Side-chain swaps in a nanobody against a surface-adhesin E family protein

Our target was a surface-adhesin E family protein from Limnohabitans sp.: MNNPDGLFFIDTKSVTEEDGIKKVWSALDYKKPQTTSNGKTYMSLQSQVQVNCKRKMARVLHMTYYSEAMLKGDTVYRQGMLHEWMEIDPSSPIYKIARKIC

The starting binder was this nanobody, numbered sequentially along its chain: QVQLVESGGGLVQAGGSLRLSCAASGFTISSNQFWWYRQAPGKEREWVAAIILPLGFIWYADSVKGRFTISRDNAKNTVYLQMNSLKPEDTAVYYCNVIRPVGLDSTASYWGQGTQVTVSA

In silico complex, binder last:
Amino acid sequence: MNNPDGLFFIDTKSVTEEDGIKKVWSALDYKKPQTTSNGKTYMSLQSQVQVNCKRKMARVLHMTYYSEAMLKGDTVYRQGMLHEWMEIDPSSPIYKIARKIC
Amino acid sequence: QVQLVESGGGLVQAGGSLRLSCAASGFTISSNQFWWYRQAPGKEREWVAAIILPLGFIWYADSVKGRFTISRDNAKNTVYLQMNSLKPEDTAVYYCNVIRPVGLDSTASYWGQGTQVTVSA
């Protein structure tokens, strides 16, 4: 059973495809407040990912962490593109994304 | 305080298996990047596997791909490295590393003490 870290949302209307690669926006509302190393709180994140459905691989284009749920409040942390194609953990949200859009 | 404690190392014959554990405390693992590194005597520390949470992207070094598997158990706040088909060249101290957000464009890195893995011919 997959136990997500919170309420997970896939924006299926945001799905685009280019050169056999699908791209989608998603969001996560954490069940519990998360903390940075300096003690700031974040409660949600927004991400854009690419999925290669044939290879069953994915990568991060962008992740943004917000202080409040539902992508509200201050931006706490940003992660830019991770260029490497990575495998998909079947017990994690990225697997659900792949199943939904592939 | 952030703490990572590795366990599960030991002596094993070539072809054998070990499972390493990285128990985290002082934070939940659900929102961080976790890396396994290893360092053999006289060599530079090298990465072997990573899991990028919360979405669950996984990456392996070519030298261990197909033999090692990174995983996690959120309930136990622990990240694992399952090492199969071990070879003498896998002999090293294995370290768990976590990368945590600090501010908008910054992170902090935390290391465990390491656990010795020795693979005999």
């Amino acid at each position: 059973m997959n136990n997500p870290d919170g309420l997970f949302f896939i924006d299926t209307k945001s799905v685009t495809e280019e050169d056999g690669i699908k791209k989608v926006w998603s969001a996560l509302d954490y069940k519990k407040p998360q903390t940075t190393s300096n003690g700031k709180t974040y409660m949600s994140l927004q991400s854009q990912v690419q999925v290669n459905c044939k290879r069953k691989m994915a990568r991060v284009l962008h992740m943004t962490y917000y202080s409040e749920a539902m992508l509200k409040g201050d931006t706490v942390y940003r992660q830019g593109m991770l260029h490497e194609w990575m495998e998909i953990d079947p017990s994690s949200p990225i697997y659900k994304i792949a199943r939904k859009i592939c | 305080q952030v703490q990572l404690v590795e366990s599960g190392g030991g002596l094993v014959q070539a072809g054998g298996s070990l499972r390493l554990s990285c128990a985290a405390s002082g934070f939940t693992i659900s929102s961080n990047q976790f890396w396994w590194y290893r360092q053999a005597p006289g060599k530079e520390r090298e990465w072997v596997a990573a899991i990028i949470l919360p979405l669950g992207f996984i990456w392996y070094a070519d030298s261990v791909k197909g033999r090692f598997t990174i995983s996690r158990d959120n309930a136990k706040n622990t990240v694992y490295l399952q090492m199969n088909s071990l070879k003498p060249e896998d002999t090293a101290v294995y370290y768990c590393n976590v990368i945590r957000p600090v501010g908008l464009d910054s992170t902090a890195s935390y290391w465990g003490q390491g656990t010795q893995v020795t693979v005999s011919a």

Every structure and binding outcome here was computed, with no experimental measurement behind it.

Let's begin with P101V. By the model's reckoning, this variant was a far weaker binder than the start. Pro101, in the binder's CDR3 loop, had rested against target Tyr77, and with valine the binder could not be placed reliably. Proline restrains the backbone, so the loop may have needed that shape.

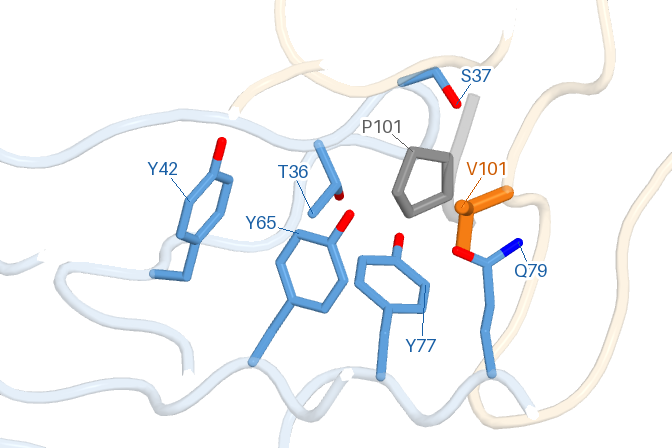
P101V near target Ser37, Tyr65 and Tyr77, with the old side chain gray, the new one orange and target residues blue. Here and below, any dashes link polar atoms that lie close in one sampled model; the discussion ignores those that don't recur across predictions.

For binding to the target, P54D was predicted to be harmful. This CDR2 proline had lain against target Leu28 and Leu45, whereas aspartate hydrogen-bonded to target Tyr30. That bond probably could not repay the cost of bringing a charge to a greasy patch.

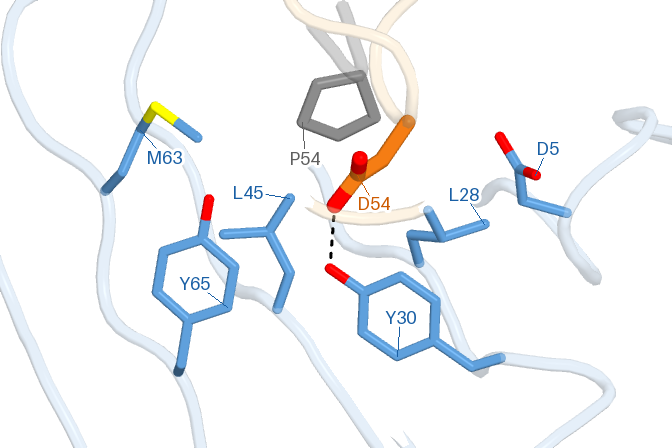
P54D beside target Leu28, Tyr30 and Leu45.

With L55Q + I58V in place, the modelled binder appeared to underperform the running best, still the starting design. In CDR2, Gln55 traded leucine's contact with target Phe8 for contact with Leu45 and a hydrogen bond to Ser47. Binder Val58 gained packing and a backbone hydrogen bond with target Ser92. We cannot say which swap did the damage.

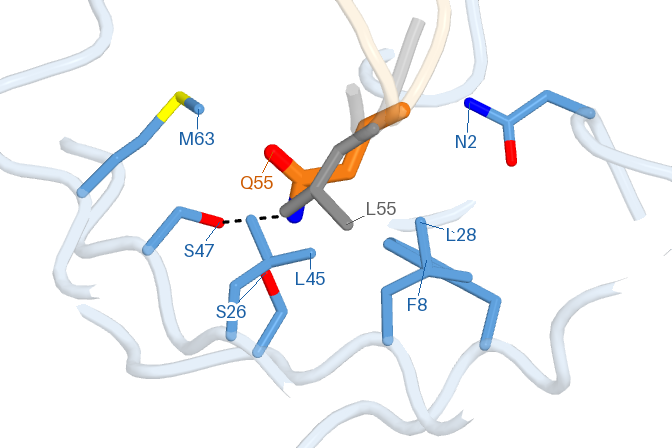
L55Q near target Phe8, Leu45 and Ser47, with the old binder laid onto the new pose.

Following I58L, the binder was predicted to bind more strongly, and it became the running best. Ile58 had only grazed target Asp89, while leucine settled against target Ser92 with a backbone hydrogen bond. Binder Ile52 also reached target Met63. Valine had made the same Ser92 contacts, so leucine's shape may have mattered too.

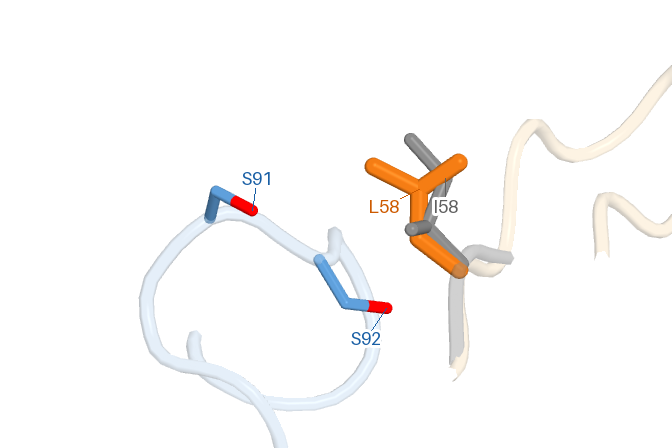
I58L beside target Ser91 and Ser92, with the old binder laid onto the new pose.

The model rated G56S + F57A a far weaker binder than the running best, and found no convincing placement for it. Binder Gly56 had merely brushed target Pro93, but Phe57 had nestled among target Phe8, Val49, Val60, Pro93, Ile94 and Ile97. Removing that ring was a likely cause, though losing glycine's flexibility could also have hurt.

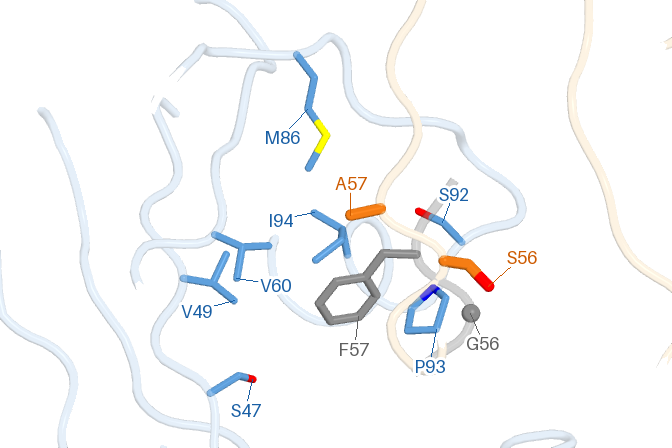
G56S + F57A among target Val49, Val60, Pro93 and Ile94.

F57W was very harmful to predicted binding. Tryptophan kept target Val49, Val60, Pro93 and Ile94 but lost Phe8 and Ile97, and binder Ile52 came away from target Met63. The larger ring apparently fitted this hydrophobic site less well.

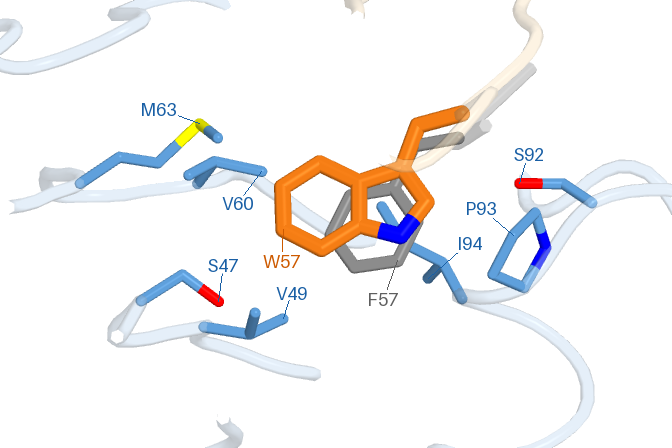
F57W among target Val49, Val60, Pro93 and Ile94.

With L55W in place, the modelled binder fell far short of the running best. Leu55 had touched target Phe8, Leu28, Leu45 and Met63, and tryptophan left the docking uncertain. Both side chains are hydrophobic, which suggested a problem of bulk.

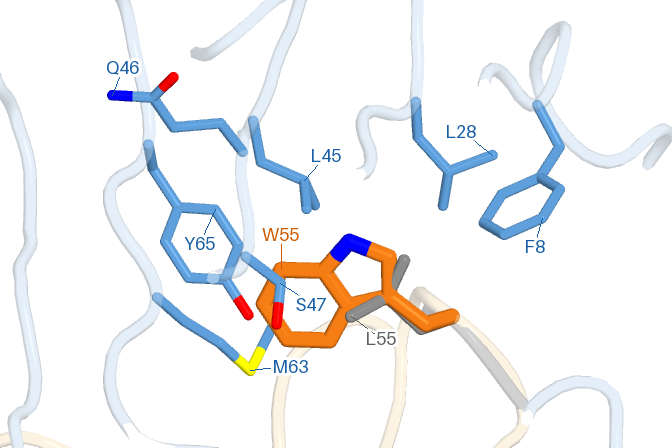
L55W near target Phe8, Leu28, Leu45 and Met63, with the variant laid onto the earlier design's pose.

Following W59Y, the binder was expected to bind more strongly, and the swap was carried forward. In CDR2, Trp59 had contacted target Ala58, His83, Met86 and Ile94, whereas tyrosine lay against Glu84 and Met86. The whole binder shifted, with Ser30 and Ser31 in CDR1 exchanging their earlier contacts for hydrogen bonds to target Gln34 and Tyr42. The smaller ring may have allowed a better seating overall.

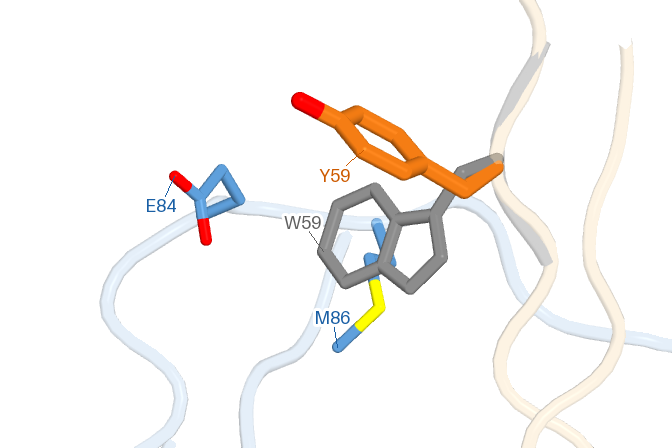
W59Y beside target Glu84 and Met86, with the old binder laid onto the new pose.

By the model's reckoning, S30N + Y59R was a stronger binder than the running best, and took its place. Binder Asn30 hydrogen-bonded to target Asp5 instead of Gln34. Arg59 kept tyrosine's packing against target Glu84 and Met86 and added a salt bridge to Glu84, as its long stem and charged tip allow. Either swap, or both, could have supplied the gain.

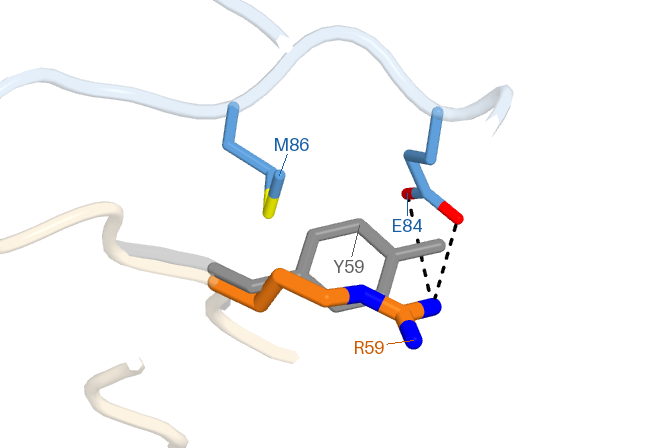
Y59R beside target Glu84 and Met86.

For predicted binding, T107S was inconsequential, and it was not kept. Thr107 in CDR3 had leaned on target Tyr77, which serine, a methyl group smaller, scarcely reached. That contact seemed to be worth little.

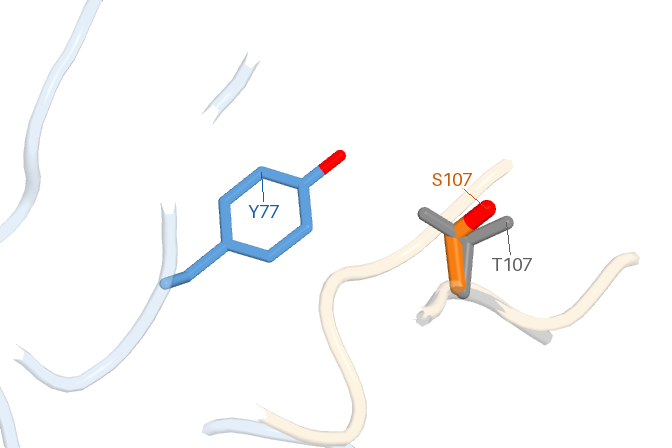
T107S beside target Tyr77.

With P101W in place, the binder appeared in the model to underperform the running best by a wide margin. Tryptophan kept proline's contacts with target Thr36, Tyr65 and Tyr77 and added Tyr42 and Val76, but the backbone hydrogen bond to target Ser37 disappeared. Some CDR2 packing went too, so the bulky ring may have disturbed the fit well beyond its own loop.

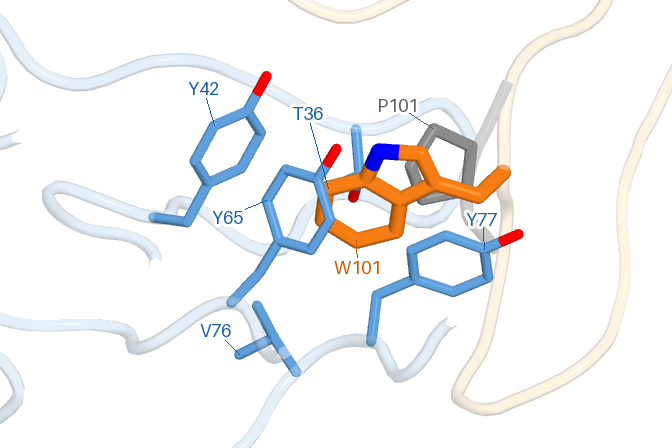
P101W among target Thr36, Tyr42, Tyr65, Val76 and Tyr77.

Following P54A + L58V, computed binding was weaker. Ala54 only skimmed target Leu28 and Leu45, where proline had sat snugly. Val58 kept leucine's backbone pairing with target Glu87 but lost its contacts with Ile88 and Asp89. Both swaps trimmed hydrophobic surface, and either could have been responsible.

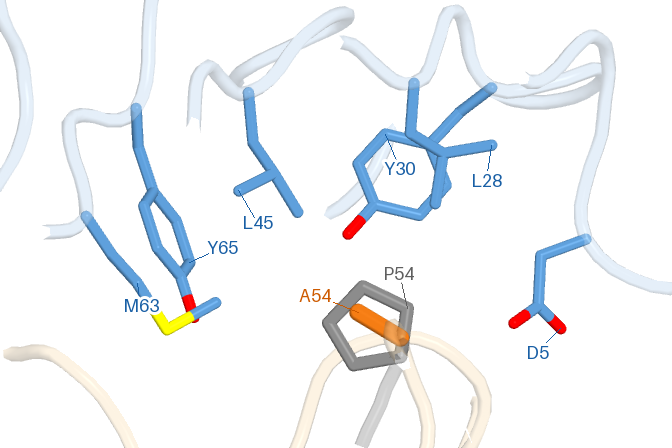
P54A near target Leu28, Tyr30 and Leu45.

The model judged S31F + L58N a far weaker binder than the running best, with no trustworthy arrangement on the target. Phenylalanine removed the Ser31 hydroxyl, at a position that had hydrogen-bonded to target Tyr42. Asparagine put a polar group where Leu58 had lain along target Glu87, Ile88 and Asp89. Both were plausible costs, and this variant did not separate them.

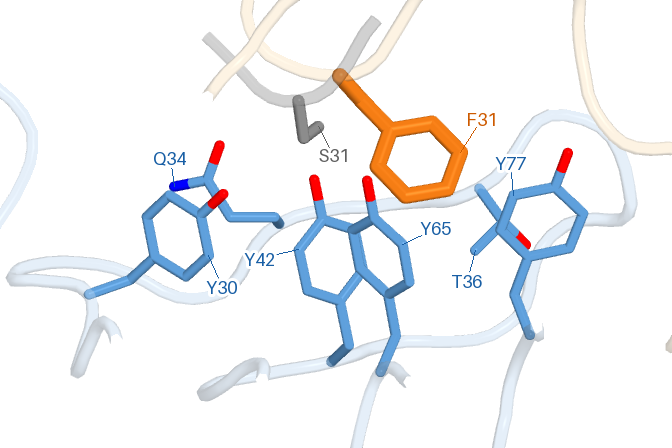
S31F near target Tyr30, Gln34 and Tyr42.

L104T made essentially no difference to predicted binding, so leucine stayed. In CDR3, threonine gave up contact with target Thr75, yet still touched Arg78 and kept the backbone hydrogen bonds to Val76 and Arg78. The main chain probably did most of the work here.

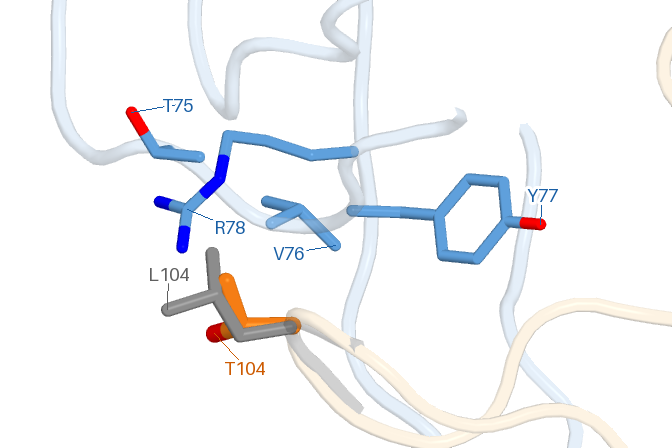
L104T alongside target Thr75, Val76, Tyr77 and Arg78.

With L58G in place, the modelled binder lagged far behind the running best and could not be docked with confidence. Glycine removed the side chain that had covered target Glu87, Ile88 and Asp89. Its flexibility may also have loosened the backbone pairing with Glu87.

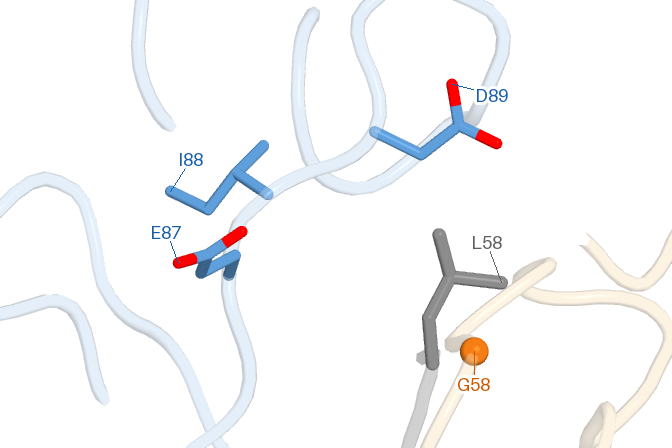
L58G alongside target Glu87, Ile88 and Asp89.

Following D105H, the binder was predicted to bind about as strongly as before, and the running best stood. Asp105 in CDR3 had formed a salt bridge with target Arg78, while histidine simply rested against it. Either the charge pair added little or the new packing made up for it.

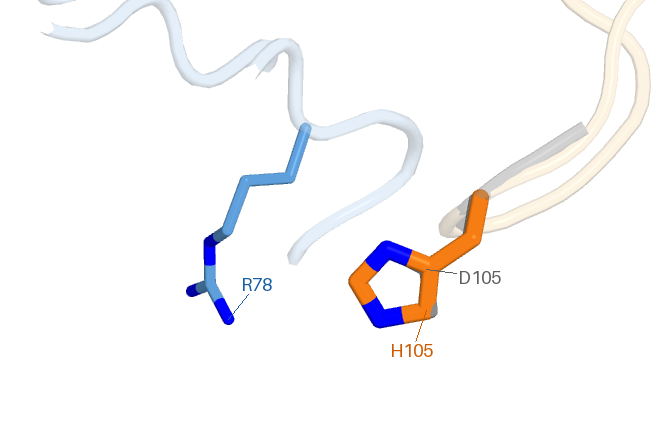
D105H beside target Arg78.

By the model's reckoning, F57H was a far weaker binder than the running best. Histidine retained target Ala58, Arg59, Val60, Met86 and Ile94 but lost Val49. The contacts alone hardly explained so large a drop; burying a polar ring in a mostly hydrophobic site was a likely penalty.

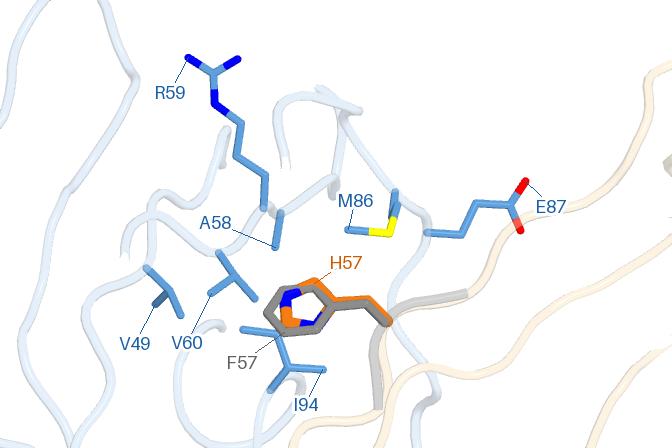
F57H among target Val49, Val60, Met86 and Ile94.

The best design overall therefore carried S30N + I58L + W59R, and was predicted to bind far better than the start, with a confidently modelled interface.

Its sequence was: QVQLVESGGGLVQAGGSLRLSCAASGFTINSNQFWWYRQAPGKEREWVAAIILPLGFLRYADSVKGRFTISRDNAKNTVYLQMNSLKPEDTAVYYCNVIRPVGLDSTASYWGQGTQVTVSA

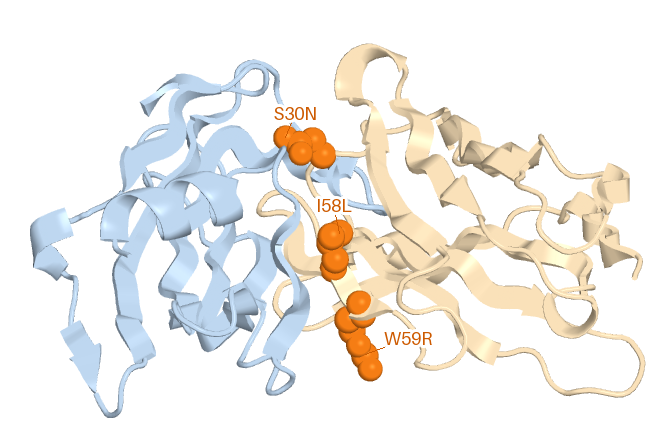
The whole final complex, with the target pale blue, the binder pale orange and the side chains changed by S30N + I58L + W59R as orange spheres.

So what did this target want from a binder? The predictions favored a closely fitted, hydrophobic CDR2. That meant phenylalanine at 57 against target Val49, Val60 and Ile94, leucine at 58 along target Glu87 to Asp89, proline at 54 against target Leu28 and Leu45, and leucine at 55 by target Phe8. At 59 they preferred tyrosine to tryptophan, and better still was arginine facing target Glu84, tested only together with Asn30 facing target Asp5.

In CDR3, the predictions favored keeping Pro101 against the target's tyrosines, with its backbone bonded to target Ser37, while binder positions 104, 105 and 107 tolerated the swaps tried. They argued against tryptophan at 55, 57 or 101, valine at 101, aspartate at 54, histidine at 57 and glycine at 58. At those central positions, they favored side chains that matched the target in both shape and hydrophobic character.